# Designing a minibinder against a DUF961 protein

The starting design is a 73-residue helical minibinder that lays its second and third helices across the strands of its target, a DUF961 domain-containing protein from Eubacteriales. All structures and binding outcomes here are computed, not measured in a laboratory.

Target sequence: MSKLVGFRRFTSKKNGKDYCVAEVVTPFNQRELNAGAVGSKTEQVFMPENQYDLLKTSDIGKELQFDYELSGGRAYLVNVTVK

Starting design: GNFILNREMKEEIISTLRELRRRGLIDEFIRFYQFFKSRAQGAAAQNPEPPALLTEAIEEMRREVRILLREAQ

Predicted structure:
Amino acid sequence: MSKLVGFRRFTSKKNGKDYCVAEVVTPFNQRELNAGAVGSKTEQVFMPENQYDLLKTSDIGKELQFDYELSGGRAYLVNVTVK
Amino acid sequence: GNFILNREMKEEIISTLRELRRRGLIDEFIRFYQFFKSRAQGAAAQNPEPPALLTEAIEEMRREVRILLREAQ
Repeated sequence: MSKLVGFRRFTSKKNGKDYCVAEVVTPFNQRELNAGAVGSKTEQVFMPENQYDLLKTSDIGKELQFDYELSGGRAYLVNVTVK
Repeated sequence: GNFILNREMKEEIISTLRELRRRGLIDEFIRFYQFFKSRAQGAAAQNPEPPALLTEAIEEMRREVRILLREAQ
């Protein structure tokens, strides 16, 4: 369960392309909690190219669903849904 | 999962991320980062005592993303 806490667009100076990155928090698993972790871990998730405009300010705090496609043993993020 | 990481592989992953970023191959950087982060996080979640190397790799990959974002502004 990943909760949206921020997002931003950025342009890479190396290639001039725009990207979108989401900042999410995900609960520590039980083993991490037993080892002394508190709260949630943070992650950065790069949005699929066709979804750079998906996230809105009103989505802060909402759960995100990530859909991965397996190809050749690799997992690629192909869709994000705001719940 | 059967993702097994040794120190040489971890160093190669990080070196590859740095090279992709330096060359401006940002789409490749993102795919590489998200693939290996997902594999490492899945392996760590499945292991009652994940090797410290997995946690280290995840944190170093996150650092490379922060550098990417800092350079882009």

On binder helix 2, I26 and I30 rest against target Y19, while D27 forms a salt bridge with target K17. Binder I30, Y33 and Q34 gather around target F46, joined by V65 from helix 3. Further along that helix, L68, L69 and A72 cover target F10. The loop between the two helices meets target R31.

Each step mutates the incumbent, the best design so far.

## The helix 3 tip and the middle of helix 2

Step 1. Binder A72, at the tip of helix 3, touches target F10. What is the expected affinity change for the A72I variant?

Prediction: A large decrease. No reliable bound arrangement emerges, perhaps because the bulkier, branched isoleucine does not fit as this design sits.

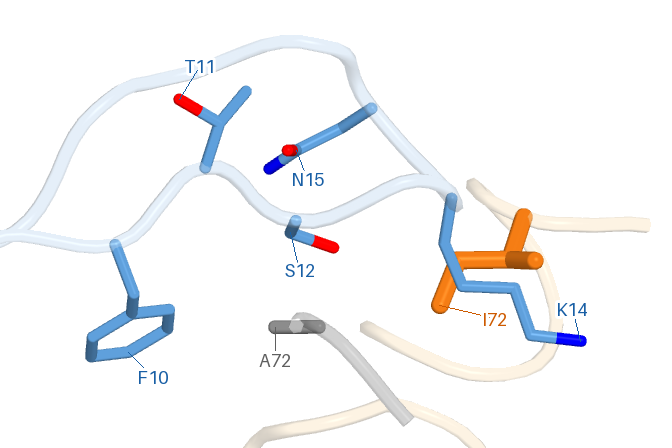
A72I overlaid on the earlier pose near target F10, S12 and K14, with the old side chain gray, the new one orange and target residues blue. Throughout, dashed lines are the polar contacts of just the one model drawn; the text goes by what most predictions agree on, which may be fewer bonds.

Step 2. Binder F35 lies against target R74, V65 against target Q44 and F46, and A72 against target F10. Does F35A+V65Q+A72I favour binding or disfavour it?

Prediction: It strongly disfavours it. The binder cannot be placed with confidence. A72I alone does the same, so the effects of the other mutations remain unknown.

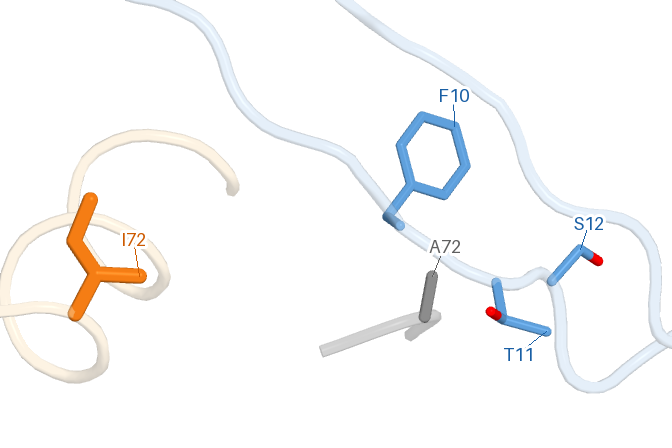
A72I overlaid on the earlier pose beside target F10, T11 and S12.

Step 3. Binder S38, in helix 2, has no consistent partner, while F35 and A72 meet target R74 and F10 respectively. Would you expect F35A+S38P+A72I to help this binder engage the target?

Prediction: No, it should greatly hinder engagement. The binding mode is uncertain. Proline may disturb the helix, though A72I could account for the loss by itself.

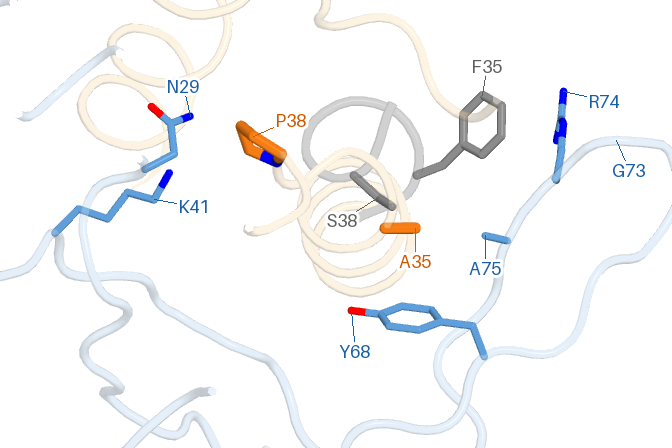
F35A+S38P overlaid on the earlier pose near target Y68, G73, R74 and A75.

Step 4. Binder R31, in helix 2, leans on target Y76, F35 on target R74, and V65 on target Q44 and F46. How would R31E+F35D+V65H change the binder's engagement with the target?

Prediction: It greatly strengthens engagement, and this variant becomes the incumbent. All three positions keep their partners, and D35 adds a hydrogen bond to the backbone of target A75. Binder Q34 and R39 bond to the target backbone at L77 and G73, and S38 meets target Y68. In exchange, binder I26 and D27 lose packing against target N15 and Y19, and Y33 loses its bond to target Q44. The added negative charge plausibly suits the area around target R74, but no single mutation can take the credit.

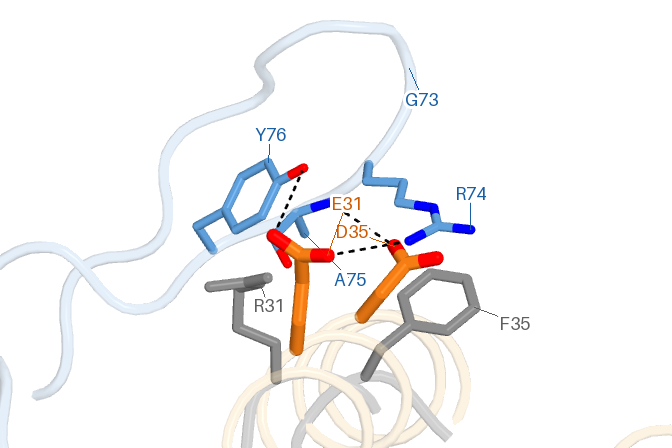
R31E+F35D with target G73, R74, A75 and Y76.

Step 5. Binder S38 now sits against target Y68. Is S38P affinity-enhancing, affinity-reducing or affinity-neutral?

Prediction: Strongly affinity-reducing, with no dependable complex. Proline lacks the backbone NH that a helix uses for hydrogen bonding, so it probably distorts helix 2.

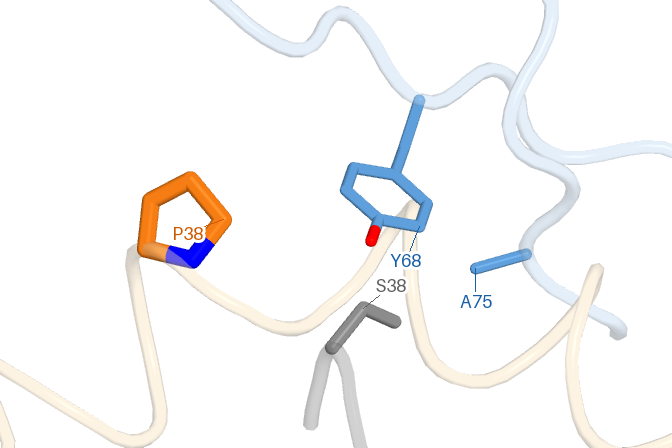
S38P overlaid on the earlier pose beside target Y68 and A75.

Step 6. In the incumbent, A72 touches target F10, and its backbone hydrogen-bonds to target S12 and K13. Which better describes the A72I variant: a stronger binder than the incumbent, or a weaker one?

Prediction: A stronger binder, and the new incumbent. I72 nestles against target F10, K14 and F46, keeping the K13 bond but not the one to S12. Binder I26 regains target N15, while Q34 and P50 lose hydrogen bonds to target L77 and R31. Isoleucine probably buries more nonpolar surface against the aromatic rings. The same mutation fares badly in step 1, which suggests that the step 4 changes seat the binder in a way that accommodates it.

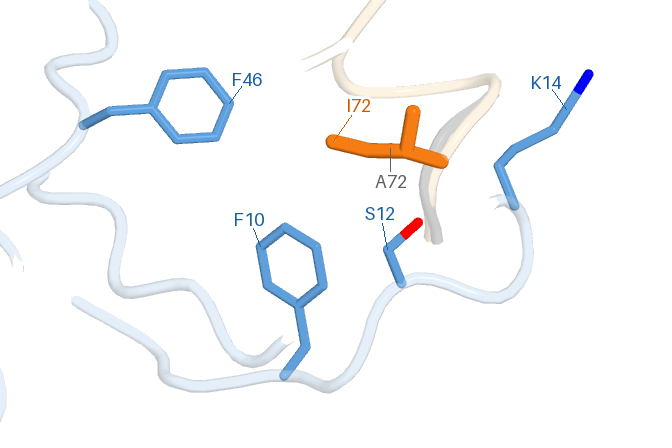
A72I with target F10, S12, K14 and F46.

## Around target E43, Q44 and F46

Step 7. Binder R39 only grazes target G73, Q41 in helix 2 hydrogen-bonds to target E43, and H65 covers target Q44 and F46. What affinity change is expected for R39L+Q41E+H65Q?

Prediction: None to speak of, so the incumbent stays. L39 has no lasting contact, and E41 puts a negative charge near the acidic target E43. Q65 keeps target F46 and bonds to the backbone of target Q44. Binder Q34 and P50 recover their hydrogen bonds, P50 also meets target N29, and I26 loses target N15. The gains and losses may cancel.

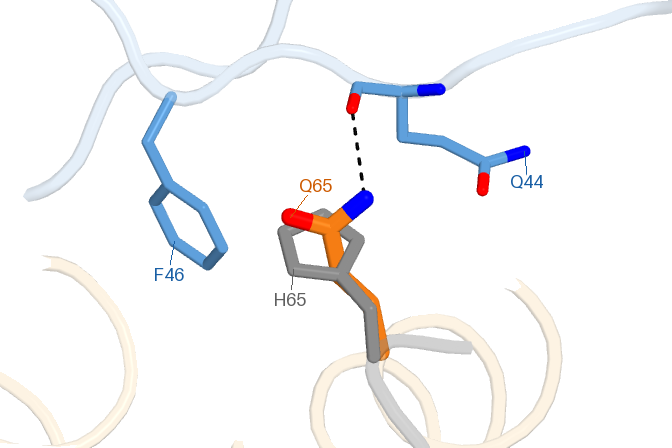
H65Q with target Q44 and F46.

Step 8. Binder D35 touches target R74 and bonds to target A75, its neighbour F36 has no regular target contact, and L69 rests on target Q44 and F46. Does D35A+F36Y+L69I favour binding or disfavour it?

Prediction: It heavily disfavours it, leaving the binder's placement unresolved. Alanine cannot make aspartate's hydrogen bond, but the three effects cannot be separated here.

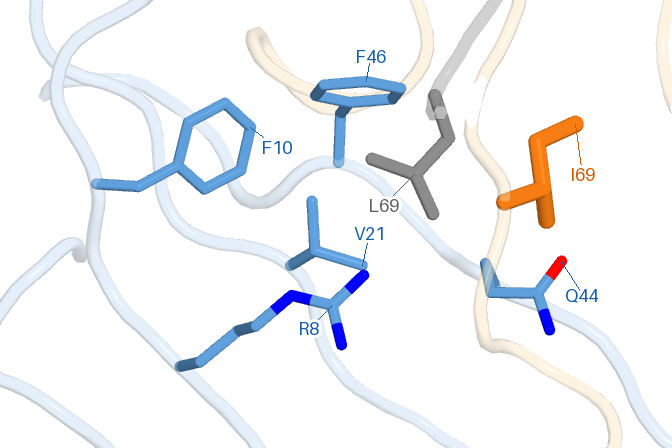
L69I overlaid on the earlier pose near target F10, V21, Q44 and F46.

Step 9. Binder F36 lacks a steady partner, S38 touches target Y68, and Q41 bonds to target E43. Would you expect F36Y+S38P+Q41E to help engagement?

Prediction: No, it should hinder it severely. No convincing complex forms. Given step 5, proline is a likely contributor, although the other mutations may add to the loss.

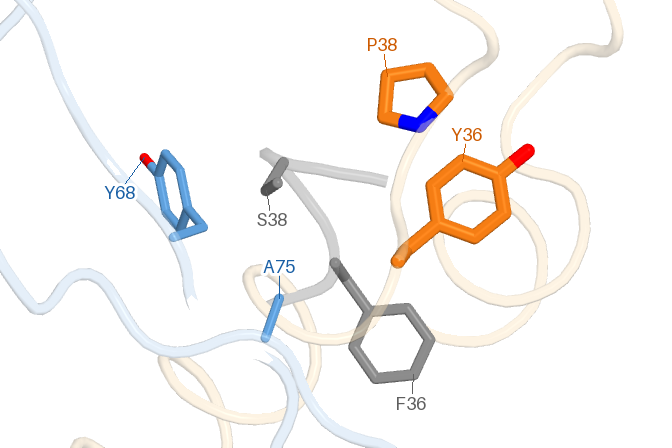
F36Y+S38P overlaid on the earlier pose with target Y68 and A75.

Step 10. Binder F36 lies between interface residues of helix 2 without consistently touching the target. How would F36Y alone change engagement?

Prediction: It greatly weakens engagement, and the pose becomes uncertain. Target contacts do not explain this. The added hydroxyl might upset packing within the binder.

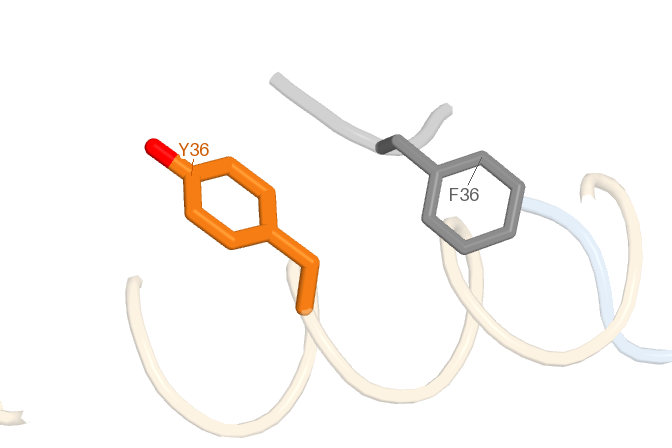
F36Y overlaid on the earlier pose, with no target residue close enough to draw.

Step 11. Binder L69, on helix 3, contacts target Q44 and F46. How would you categorise L69I: affinity-enhancing, affinity-reducing or affinity-neutral?

Prediction: Sharply affinity-reducing, with no settled binding mode. Isoleucine matches leucine in size but branches closer to the backbone, so shape seems to matter beyond hydrophobicity.

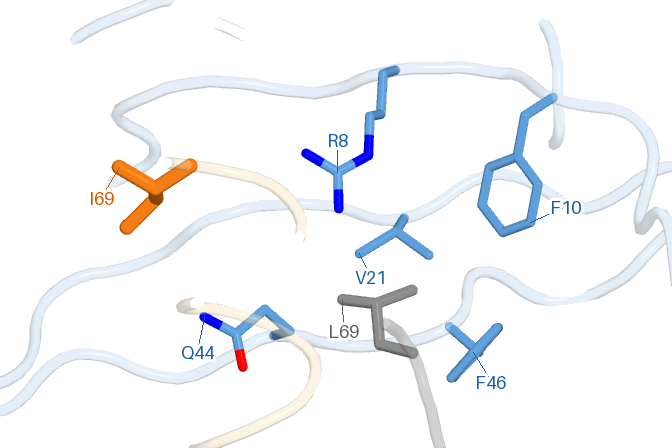
L69I overlaid on the earlier pose among target R8, F10, V21, Q44 and F46.

Step 12. Binder D35 engages target R74 and A75, while H65 and L69 share target Q44 and F46. Is the D35A+H65Q+L69I variant a stronger binder than the incumbent, or a weaker one?

Prediction: A much weaker one, whose contacts cannot be assigned reliably. L69I could suffice to explain this, so little is learned about the other mutations.

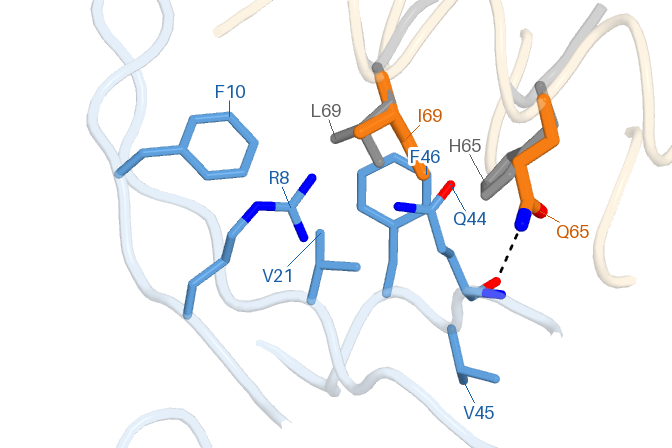
H65Q+L69I with target F10, V21, Q44 and F46.

Step 13. Binder H65 and L69 lie over target Q44 and F46, while I72 touches target F10, K14 and F46 and bonds to the backbone of target K13. What is the expected affinity change for H65Q+L69M+I72V?

Prediction: A large decrease, without a trustworthy pose. Reshaping three successive turns of helix 3 may spoil its fit around target F46, though no one mutation is isolated.

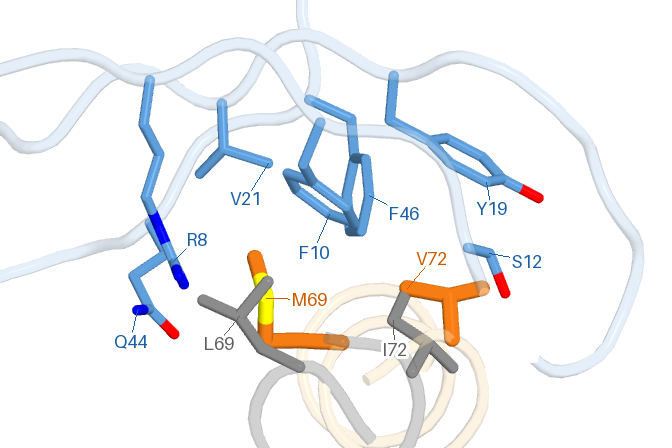
L69M+I72V with target F10, S12, Y19, Q44 and F46.

Step 14. Binder H65 rests against target Q44 and F46. Does H65Q by itself favour binding or disfavour it?

Prediction: It strongly disfavours it, and the binder finds no definite position. Losing the ring may cost packing, yet glutamine is tolerated alongside R39L+Q41E in step 7. Its effect appears to depend on context in a way the contacts do not explain.

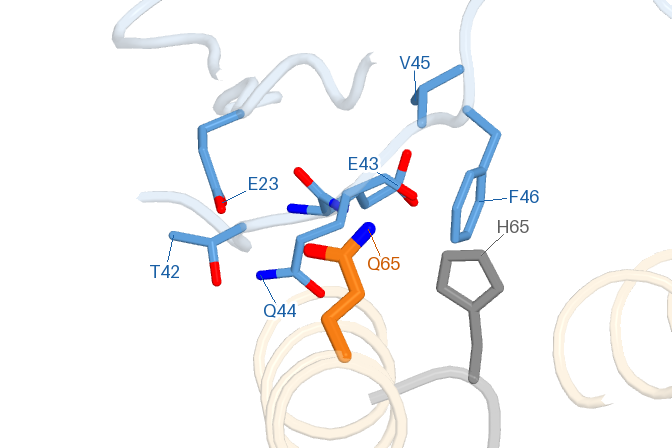
H65Q overlaid on the earlier pose near target T42, E43, Q44 and F46.

## The flanks of the interface

Step 15. Binder K37 forms a salt bridge with target E43, and Q41 hydrogen-bonds to the same residue. On helix 3, T55 touches and hydrogen-bonds to target R31. Would you expect K37H+Q41H+T55W to help the binder engage?

Prediction: No, it should be a major hindrance, leaving the complex poorly defined. Mostly neutral histidine would replace lysine's charge poorly, and tryptophan may crowd target R31, but neither explanation is tested separately.

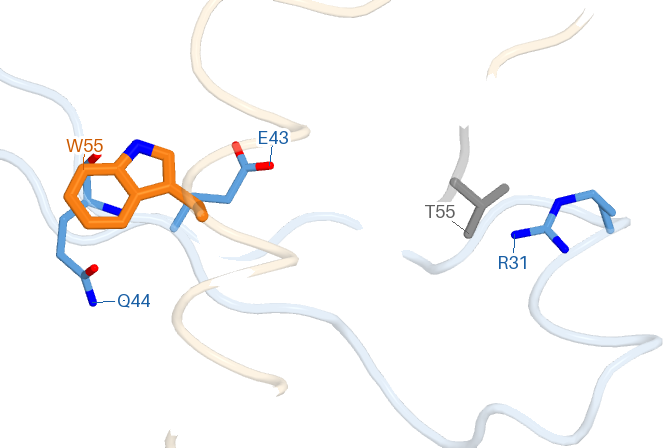
T55W overlaid on the earlier pose near target R31, E43 and Q44.

Step 16. Binder S38 still contacts target Y68 in the incumbent carrying I72. How would S38P change engagement in this setting?

Prediction: It weakens engagement greatly, again with no clear placement. The extra packing at I72 apparently cannot offset a proline within helix 2.

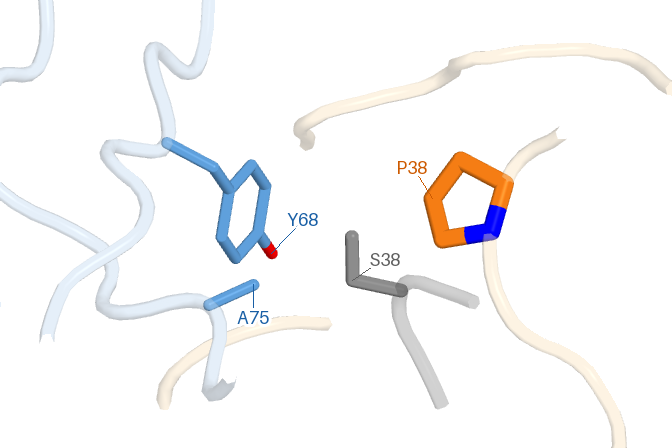
S38P overlaid on the earlier pose next to target Y68 and A75.

Step 17. The binder's C-terminal Q73 hydrogen-bonds to target R8 and lies against target F10. Is Q73E affinity-enhancing, affinity-reducing or affinity-neutral?

Prediction: Strongly affinity-reducing, with no reliable pose. The contacts offer no clear reason, since glutamate could in principle pair with arginine. Extra charge may be costly beside target F10 and the binder's own terminal carboxylate.

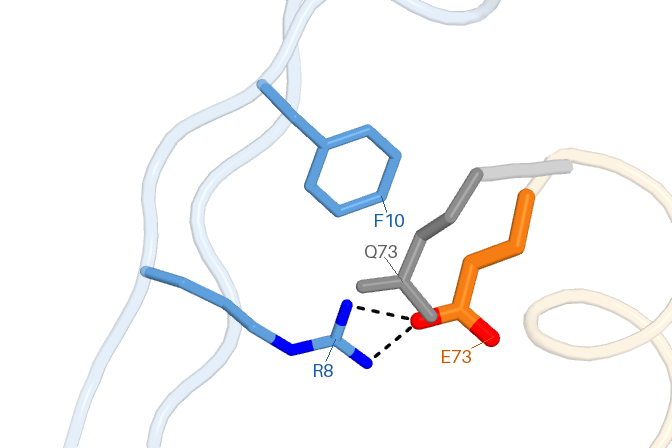
Q73E with target R8 and F10.

## The interface as a whole

The best design comes from step 6 and carries R31E+F35D+V65H+A72I. It is predicted to bind far better than the starting design, with a confidently modelled interface.

Final design: GNFILNREMKEEIISTLRELRRRGLIDEFIEFYQDFKSRAQGAAAQNPEPPALLTEAIEEMRREHRILLREIQ

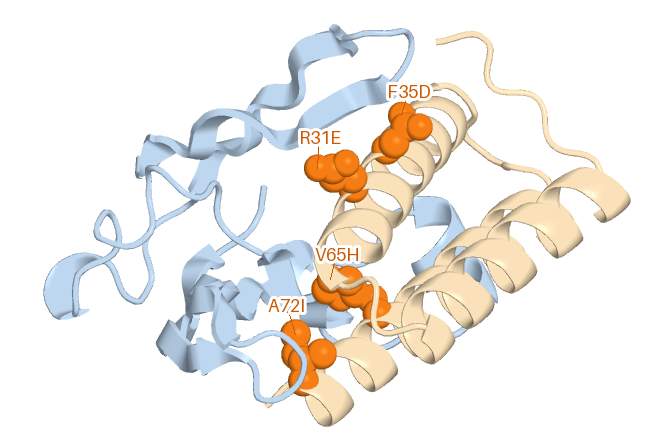
The final complex, with the target pale blue, the binder pale orange and the side chains of R31E+F35D+V65H+A72I as orange spheres.

The predictions favour nonpolar side chains over the target's aromatic F10, Y19 and F46, supplied by binder I26, I30, L69 and I72. They favour acidic E31 and D35 near target Y76 and R74, together with H65 over target Q44 and F46. These three are supported as a set, and I72 helps only once they are present.

Polar partners complete the modelled interface: binder D27 and K37 complement the charges of target K17 and E43, while binder Q41, T55, R62 and Q73 hydrogen-bond to target E43, R31, T42 and R8 respectively.

In the binder, the predictions argue against proline at 38, tyrosine at 36, isoleucine at 69, glutamate at 73 and glutamine introduced alone at 65. They favour an unbroken helix 2, leucine's particular shape at 69 and a neutral amide side chain at the C-terminus.